# Mutations in a minibinder for an EthD domain-containing protein

The target is an EthD domain-containing protein from Pseudomonadota.

Target sequence: MIKILCFLRRKDGMTLAEFKAYYENNHAPLIKRLLPFYDSYKRNFAAEVQNYATGHIDNKAAGARDFDVVTELTFSSQENYQKMIDALSDPVIGGEIARDEENIFDRDDIRVFLVEECE

Starting binder sequence: GLPKEYKFSLTVKDKDGNIFIGTVIVKLGHAGLVQVIDKNGDSQLFILKLDKNFNPSVWSFSDKPLEVYVKLLNSDKKMEEKKVELKKAAVF

Predicted structure:
Amino acid sequence: MIKILCFLRRKDGMTLAEFKAYYENNHAPLIKRLLPFYDSYKRNFAAEVQNYATGHIDNKAAGARDFDVVTELTFSSQENYQKMIDALSDPVIGGEIARDEENIFDRDDIRVFLVEECE
Amino acid sequence: GLPKEYKFSLTVKDKDGNIFIGTVIVKLGHAGLVQVIDKNGDSQLFILKLDKNFNPSVWSFSDKPLEVYVKLLNSDKKMEEKKVELKKAAVF
């Protein structure tokens, strides 16, 4: 299993609600159409309210959030992963997606990680 | 014969002089993800593609101002280390 995590922030001037709506109604459908090589494609939006406390935990990041969404992709095969990465370097496919990013993401704050998922 | 695998190093320098180094193995005409890690354990991902004319191109997921150099490590072909212009990677 290959897993990629993307930590993303909305562009200036968007609310979280506007960001989620654009992502789910525009960007995610574009990704599903152009890059259909994943086994799982999930967008985990940060909740607007982050205040919680348990006995030993206080969420001090509630007012200074580091990300607006964590997007994850999984691949069950090396072949499909390779197709995804090759497609990202395709100027037509990559260009169409990059143009849509200008409507939604703060491009100075994109972080992408290849991760090992343990169970 | 069978498609050869080519190992490249990426050397990434940021504006503060920090250096990040990573390696990747790619086949001709294909791309790979490159993780680069500095001495402090901080990492960034890049895409390196080796086109069919044996020219490498590099994409970054970040708009940070970086200098990137590529070097071929494991081939009968000789390629001098060279600076490459970063392309901006699309995200999911």
């Amino acid at each position: 299993m290959i897993k990629i995590l993307c930590f993303l922030r909305r562009k200036d001037g968007m609310t979280l609600a506007e960001f989620k709506a654009y992502y789910e109604n525009n960007h995610a459908p574009l990704i599903k159409r152009l890059l259909p090589f994943y086994d799982s494609y999930k967008r985990n939006f940060a909740a607007e309210v982050q205040n919680y406390a348990t006995g030993h935990i206080d969420n001090k990041a509630a007012g200074a959030r580091d990300f607006d969404v964590v997007t994850e992709l999984t691949f069950s095969s090396q072949e499909n992963y390779q197709k995804m990465i090759d497609a990202l370097s395709d100027p037509v496919i990559g260009g169409e997606i990059a143009r849509d990013e200008e409507n939604i993401f703060d491009r100075d704050d994109i972080r992408v990680f290849l991760v090992e998922e343990c169970e | 014969g069978l498609p050869k695998e080519y190992k490249f190093s990426l050397t990434v320098k940021d504006k503060d002089g920090n250096i990040f180094i990573g390696t990747v193995i790619v086949k001709l005409g294909h791309a790979g993800l490159v993780q680069v890690i500095d001495k402090n354990g901080d990492s960034q991902l890049f895409i390196l593609k080796l086109d069919k004319n044996f020219n490498p191109s590099v994409w970054s997921f970040s708009d940070k101002p970086l200098e990137v150099y590529v070097k071929l490590l494991n081939s009968d072909k000789k390629m001098e280390e060279k600076k490459v212009e970063l392309k901006k990677a699309a995200v999911f």

All structures and binding outcomes described here come from a model, and none has been measured.

## A to M at position 31

In the starting baseline, binder A31 sits on strand 3, packs against target I85 and hydrogen-bonds through its backbone to target Q82 and D86. Methionine here is predicted to impair binding. It reaches target S89, but the backbone bond to D86 disappears and binder H30 also loses D86. The longer side chain probably displaces the strand from this target helix.

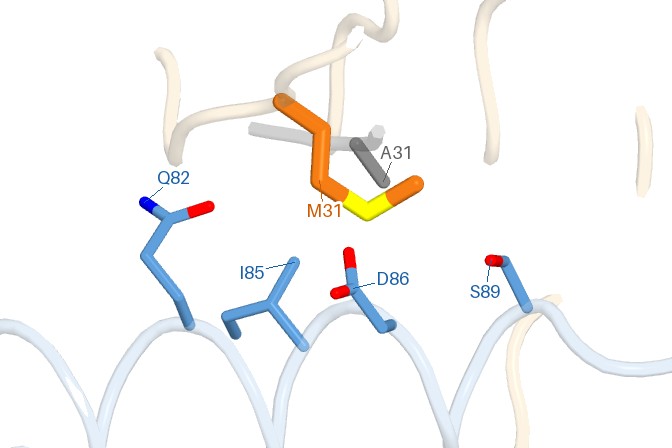
A to M at position 31 beside target Q82, I85, D86 and S89, with the old side chain gray, the new one orange and target residues blue. Only one of the repeated predictions is pictured each time, with dashes for its possible hydrogen bonds; the text follows the consensus of the predictions, so the two can differ.

## L to H at position 33

Binder L33, on the same strand, rests against target Y81 and I85. With histidine, the design is less likely to bind, by the model. H33 hydrogen-bonds to Y81 and touches target L114 but leaves I85, suggesting that a polar ring suits this hydrophobic patch less well.

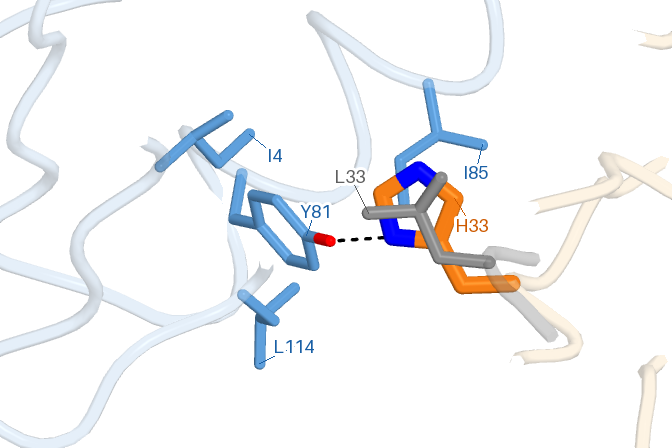
L to H at position 33, with target I4, Y81, I85 and L114.

## A to H at position 31

Histidine replaces the binder alanine that lies against target Q82, I85 and D86. The mutation is predicted to impair binding. Although H31 forms side-chain hydrogen bonds to Q82 and D86, its backbone bond to D86 is lost, as is binder H30's hold on that residue. Methionine causes the same losses, so space here seems limited.

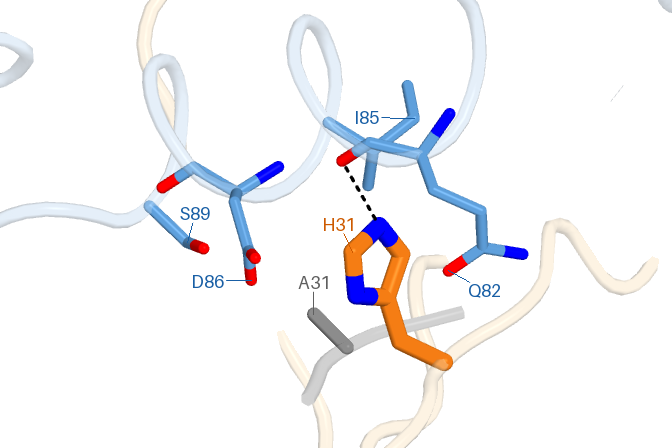
A to H at position 31, with target Q82, I85, D86 and S89.

## F to K at position 92

The binder's last residue, F92, packs among target C6, L35, L73, M84 and L88, with its backbone bonded to target Y23 and Y41. Lysine is predicted to impair binding severely. K92 keeps the backbone bonds and much of the packing, but loses C6. It likely pays for putting a charge in a hydrophobic pocket and for filling it less well than a ring.

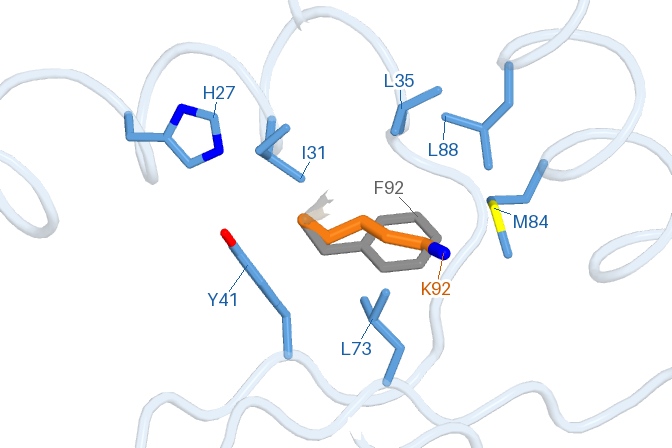
F to K at position 92, with target residues including Y41, L73, M84 and L88.

## K to V at position 27

Binder K27 lies in a loop and has no lasting contact with the target. Valine is predicted to improve binding, and this design becomes the baseline. V27 also stays clear of the target. Elsewhere, binder S62 bonds to the backbone of target R107 and binder K64 meets target D108, while binder K49 leaves target S89. Any benefit is presumably indirect.

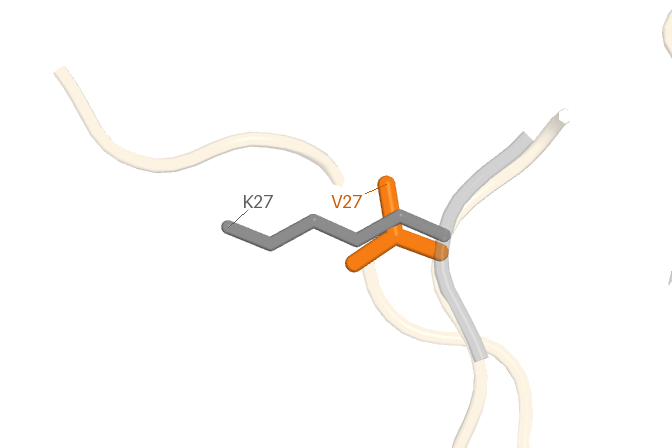
K to V at position 27, with no target residue near enough to show.

## A to F at position 90

Binder A90, in the C-terminal tail, touches target I97. By the model, phenylalanine makes the design less likely to bind. The ring spreads over target L35, A87, L88, I93, G94 and I97, yet neighbouring binder V91 loses its backbone bond to target H27 and its packing on target E101. A rigid ring may gain its surface by unseating the tail.

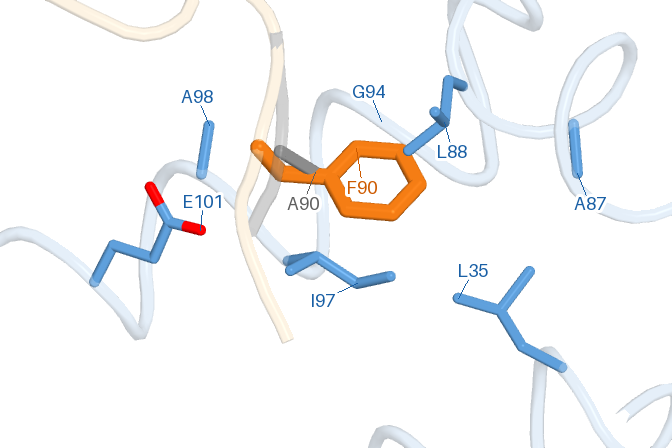
A to F at position 90, with target residues including L35, L88, G94 and I97.

## V to E at position 27

Binder V27 has no stable partner on the target. Glutamate in its place is predicted to impair binding, so valine stays. E27 does not engage the target either, and the contacts leave the result unexplained. Since valine outperforms both lysine and glutamate, the binder's own loop may prefer an uncharged residue.

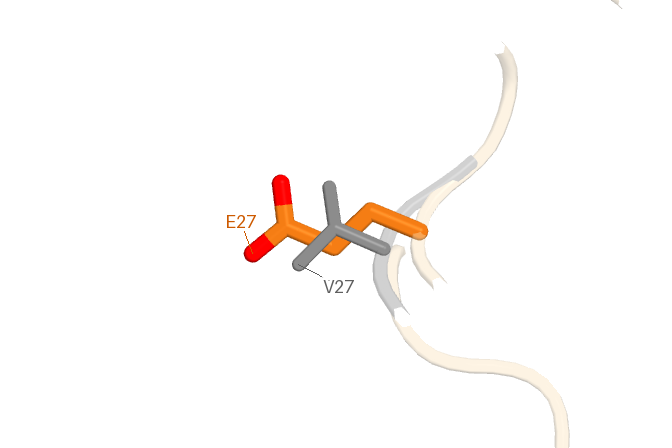
V to E at position 27, where no target residue is within drawing range.

## V to I at position 91

Binder V91 packs against target E101, F105 and I110, and its backbone bonds to target H27 and E101. The isoleucine design is more likely to bind, by the model, and becomes the baseline. I91 keeps these contacts and reaches target L8, while binder A90 gains a backbone bond to target L88. An extra carbon on a similarly branched side chain plausibly fills the site better.

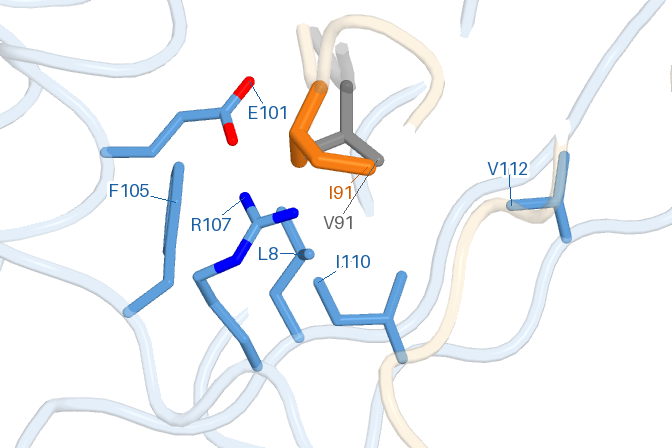
V to I at position 91, with target residues including L8, E101, F105 and I110.

## S to N at position 62

Binder S62, in the loop after strand 5, now only grazes target R107, D108 and I110. Asparagine is predicted to improve binding and is carried forward. N62 packs on I110 and hydrogen-bonds to its backbone. The longer amide seems to span a gap that serine cannot.

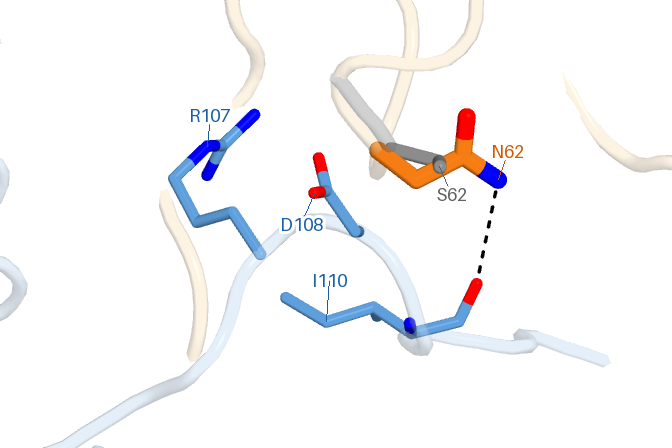
S to N at position 62, with target R107, D108 and I110.

## F to L at position 61

Binder F61, in the same loop, lies against target V112. The model makes the leucine design far less likely to bind. L61 still touches V112, but binder N62 loses its bond to target I110, and binder L33 and I47 come away from target Y81 and I85, respectively. The ring may brace the surrounding interface in a way leucine cannot.

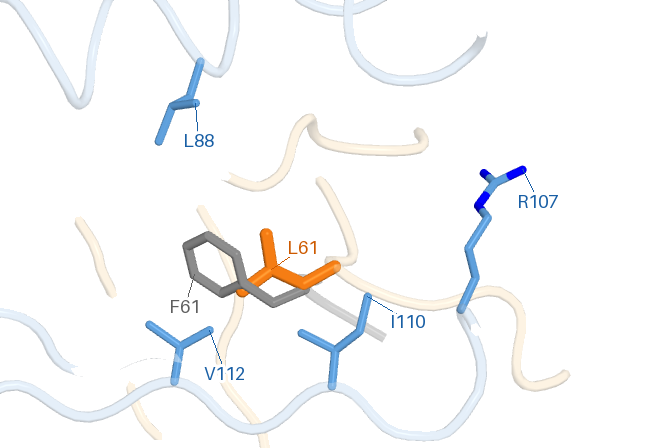
F to L at position 61, with target L88, R107, I110 and V112.

## K to R at position 88

Binder K88, in the tail, packs against target R107 despite their shared positive charge. Arginine leaves predicted binding about the same, and the baseline keeps lysine. R88 makes the same contact and carries the same charge, which likely explains the similar result.

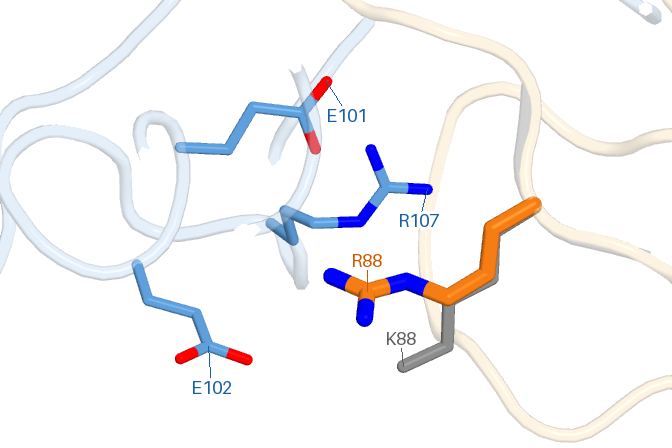
K to R at position 88, with target E101, E102 and R107.

## A to R at position 90

Binder A90 now packs on target L88 and I97, with a backbone bond to L88. With arginine, the design is about as likely to bind, by the model, so alanine stays. R90 keeps those contacts, adds target G94 and A98, and forms a salt bridge with target E101. Repulsion from nearby target R107 may cancel the gain. A flexible chain appears to fit here more easily than phenylalanine.

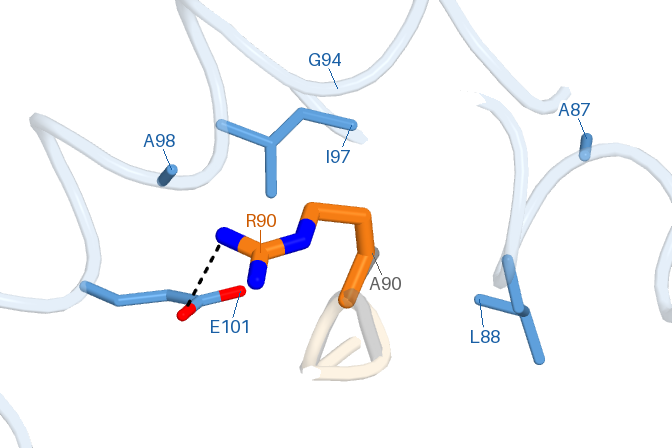
A to R at position 90, with target residues including L88, G94, I97, A98 and E101.

## F to G at position 61

Glycine removes the binder ring that rests on target V112. This is predicted to impair binding greatly. G61 makes a backbone bond to target R107 but leaves V112, and binder L33, L45 and I47 lose target Y81, F113 and I85, respectively. As with leucine, the losses extend well beyond the mutation, supporting a bracing role for phenylalanine.

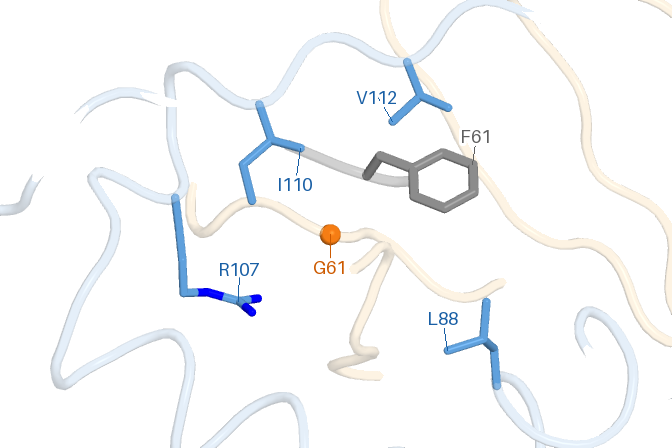
F to G at position 61, with target L88, R107, I110 and V112.

## I to F at position 91

Binder I91 packs among target L8, E101, F105, R107 and I110, with backbone bonds to target H27 and E101. Phenylalanine leaves the design much less likely to bind, by the model. F91 abandons all these contacts for target L73 and L88, and binder A90 loses its hold on L88. A site that accepts valine and isoleucine is apparently too tight for the ring.

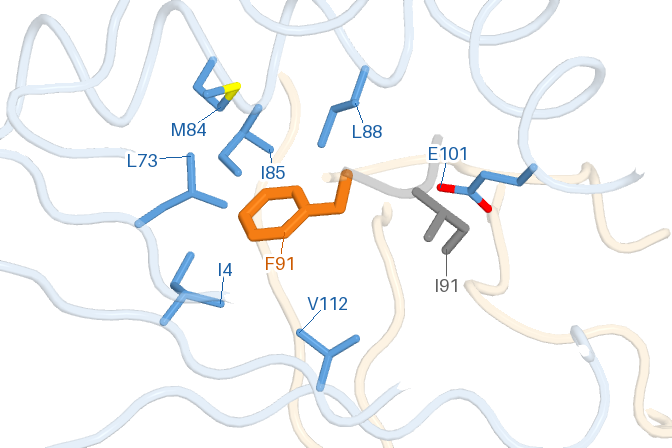
I to F at position 91, with target residues including L73, L88 and E101.

## K to L at position 64

Binder K64, a loop residue, only brushes target D108. Leucine is predicted to make little difference to binding and is not kept. L64 is just as loosely engaged, which suggests that the lysine's charge contributes little here.

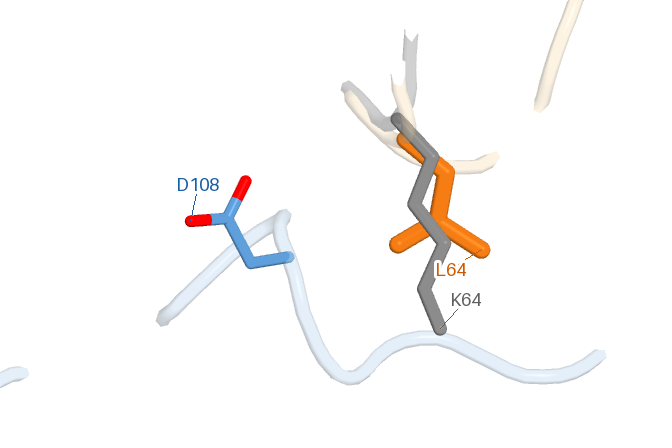
K to L at position 64, with target D108.

## F to Q at position 92

Binder F92 now sits among target C6, I31, T71, L73 and L88, with backbone bonds to target Y23 and Y41. Glutamine is predicted to impair binding sharply. Q92 retains the backbone bonds but packs only on L73 and L88, and binder A90 detaches from L88. Lysine and glutamine both fare poorly, so the pocket seems to need hydrophobic bulk as well as those bonds.

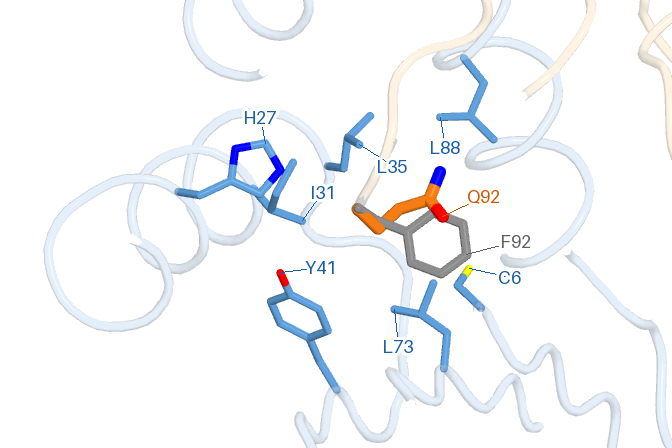
F to Q at position 92, with target residues including C6, I31, Y41, L73 and L88.

## W to Y at position 59

Binder W59, on strand 5, packs against target S89. Tyrosine is predicted to improve binding and joins the baseline. Y59 keeps the packing and hydrogen-bonds to the backbone of S89. Binder K49 now bonds there too, and binder S60 gains a backbone bond to target R107, although binder L33 leaves target Y81 and binder I91 leaves target L8. The hydroxyl probably adds a well-placed polar contact while preserving an aromatic face.

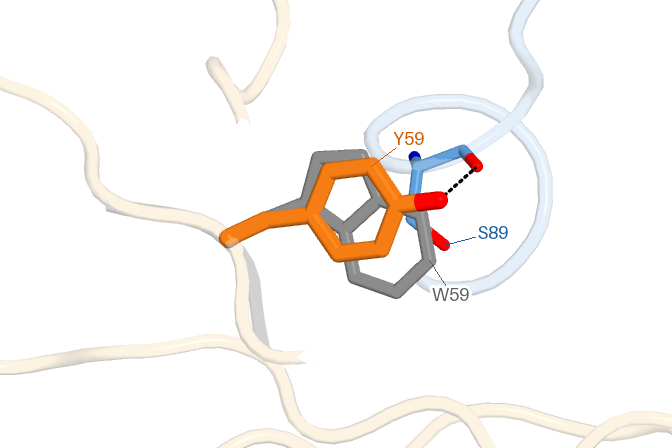
W to Y at position 59, with target S89.

## The resulting binder

The best design combines K to V at position 27, W to Y at position 59, S to N at position 62 and V to I at position 91. By the model, it is far more likely to bind than the starting design, and its interface is predicted with confidence.

Final binder sequence: GLPKEYKFSLTVKDKDGNIFIGTVIVVLGHAGLVQVIDKNGDSQLFILKLDKNFNPSVYSFNDKPLEVYVKLLNSDKKMEEKKVELKKAAIF

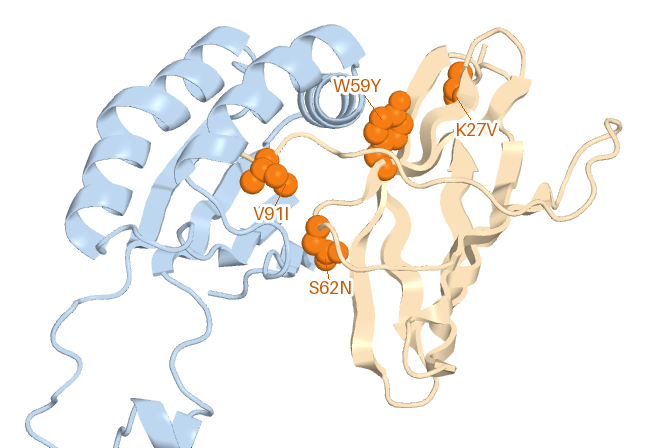
The final complex, with the target pale blue, the binder pale orange and side chains that differ from the start as orange spheres.

## What this target wants from a binder

The predictions favor a hydrophobic binder tail whose backbone bonds to target Y23, H27, Y41, L88 and E101. Phenylalanine at binder position 92 suits the pocket around target C6 and L73, and isoleucine at 91 suits the tighter site by target F105 and I110. Alanine suffices at 90.

Outside the tail, they favor phenylalanine at binder position 61 against target V112, asparagine at 62 and tyrosine at 59, the last two bonding to the target backbone at I110 and S89, respectively. Alanine at binder position 31 leaves room for binder H30 to meet target D86. Leucine is preferred to histidine at 33, and valine to either charged residue tested at 27. Binder L45 and I47 supply hydrophobic packing and binder D63 pairs with target R107, though these positions are untested.

The predictions disfavor polar or charged side chains at binder position 92, phenylalanine at 90 or 91, smaller residues at 61 and bulk at 31. Added contacts tend not to help when they cost the backbone hydrogen bonds already in place.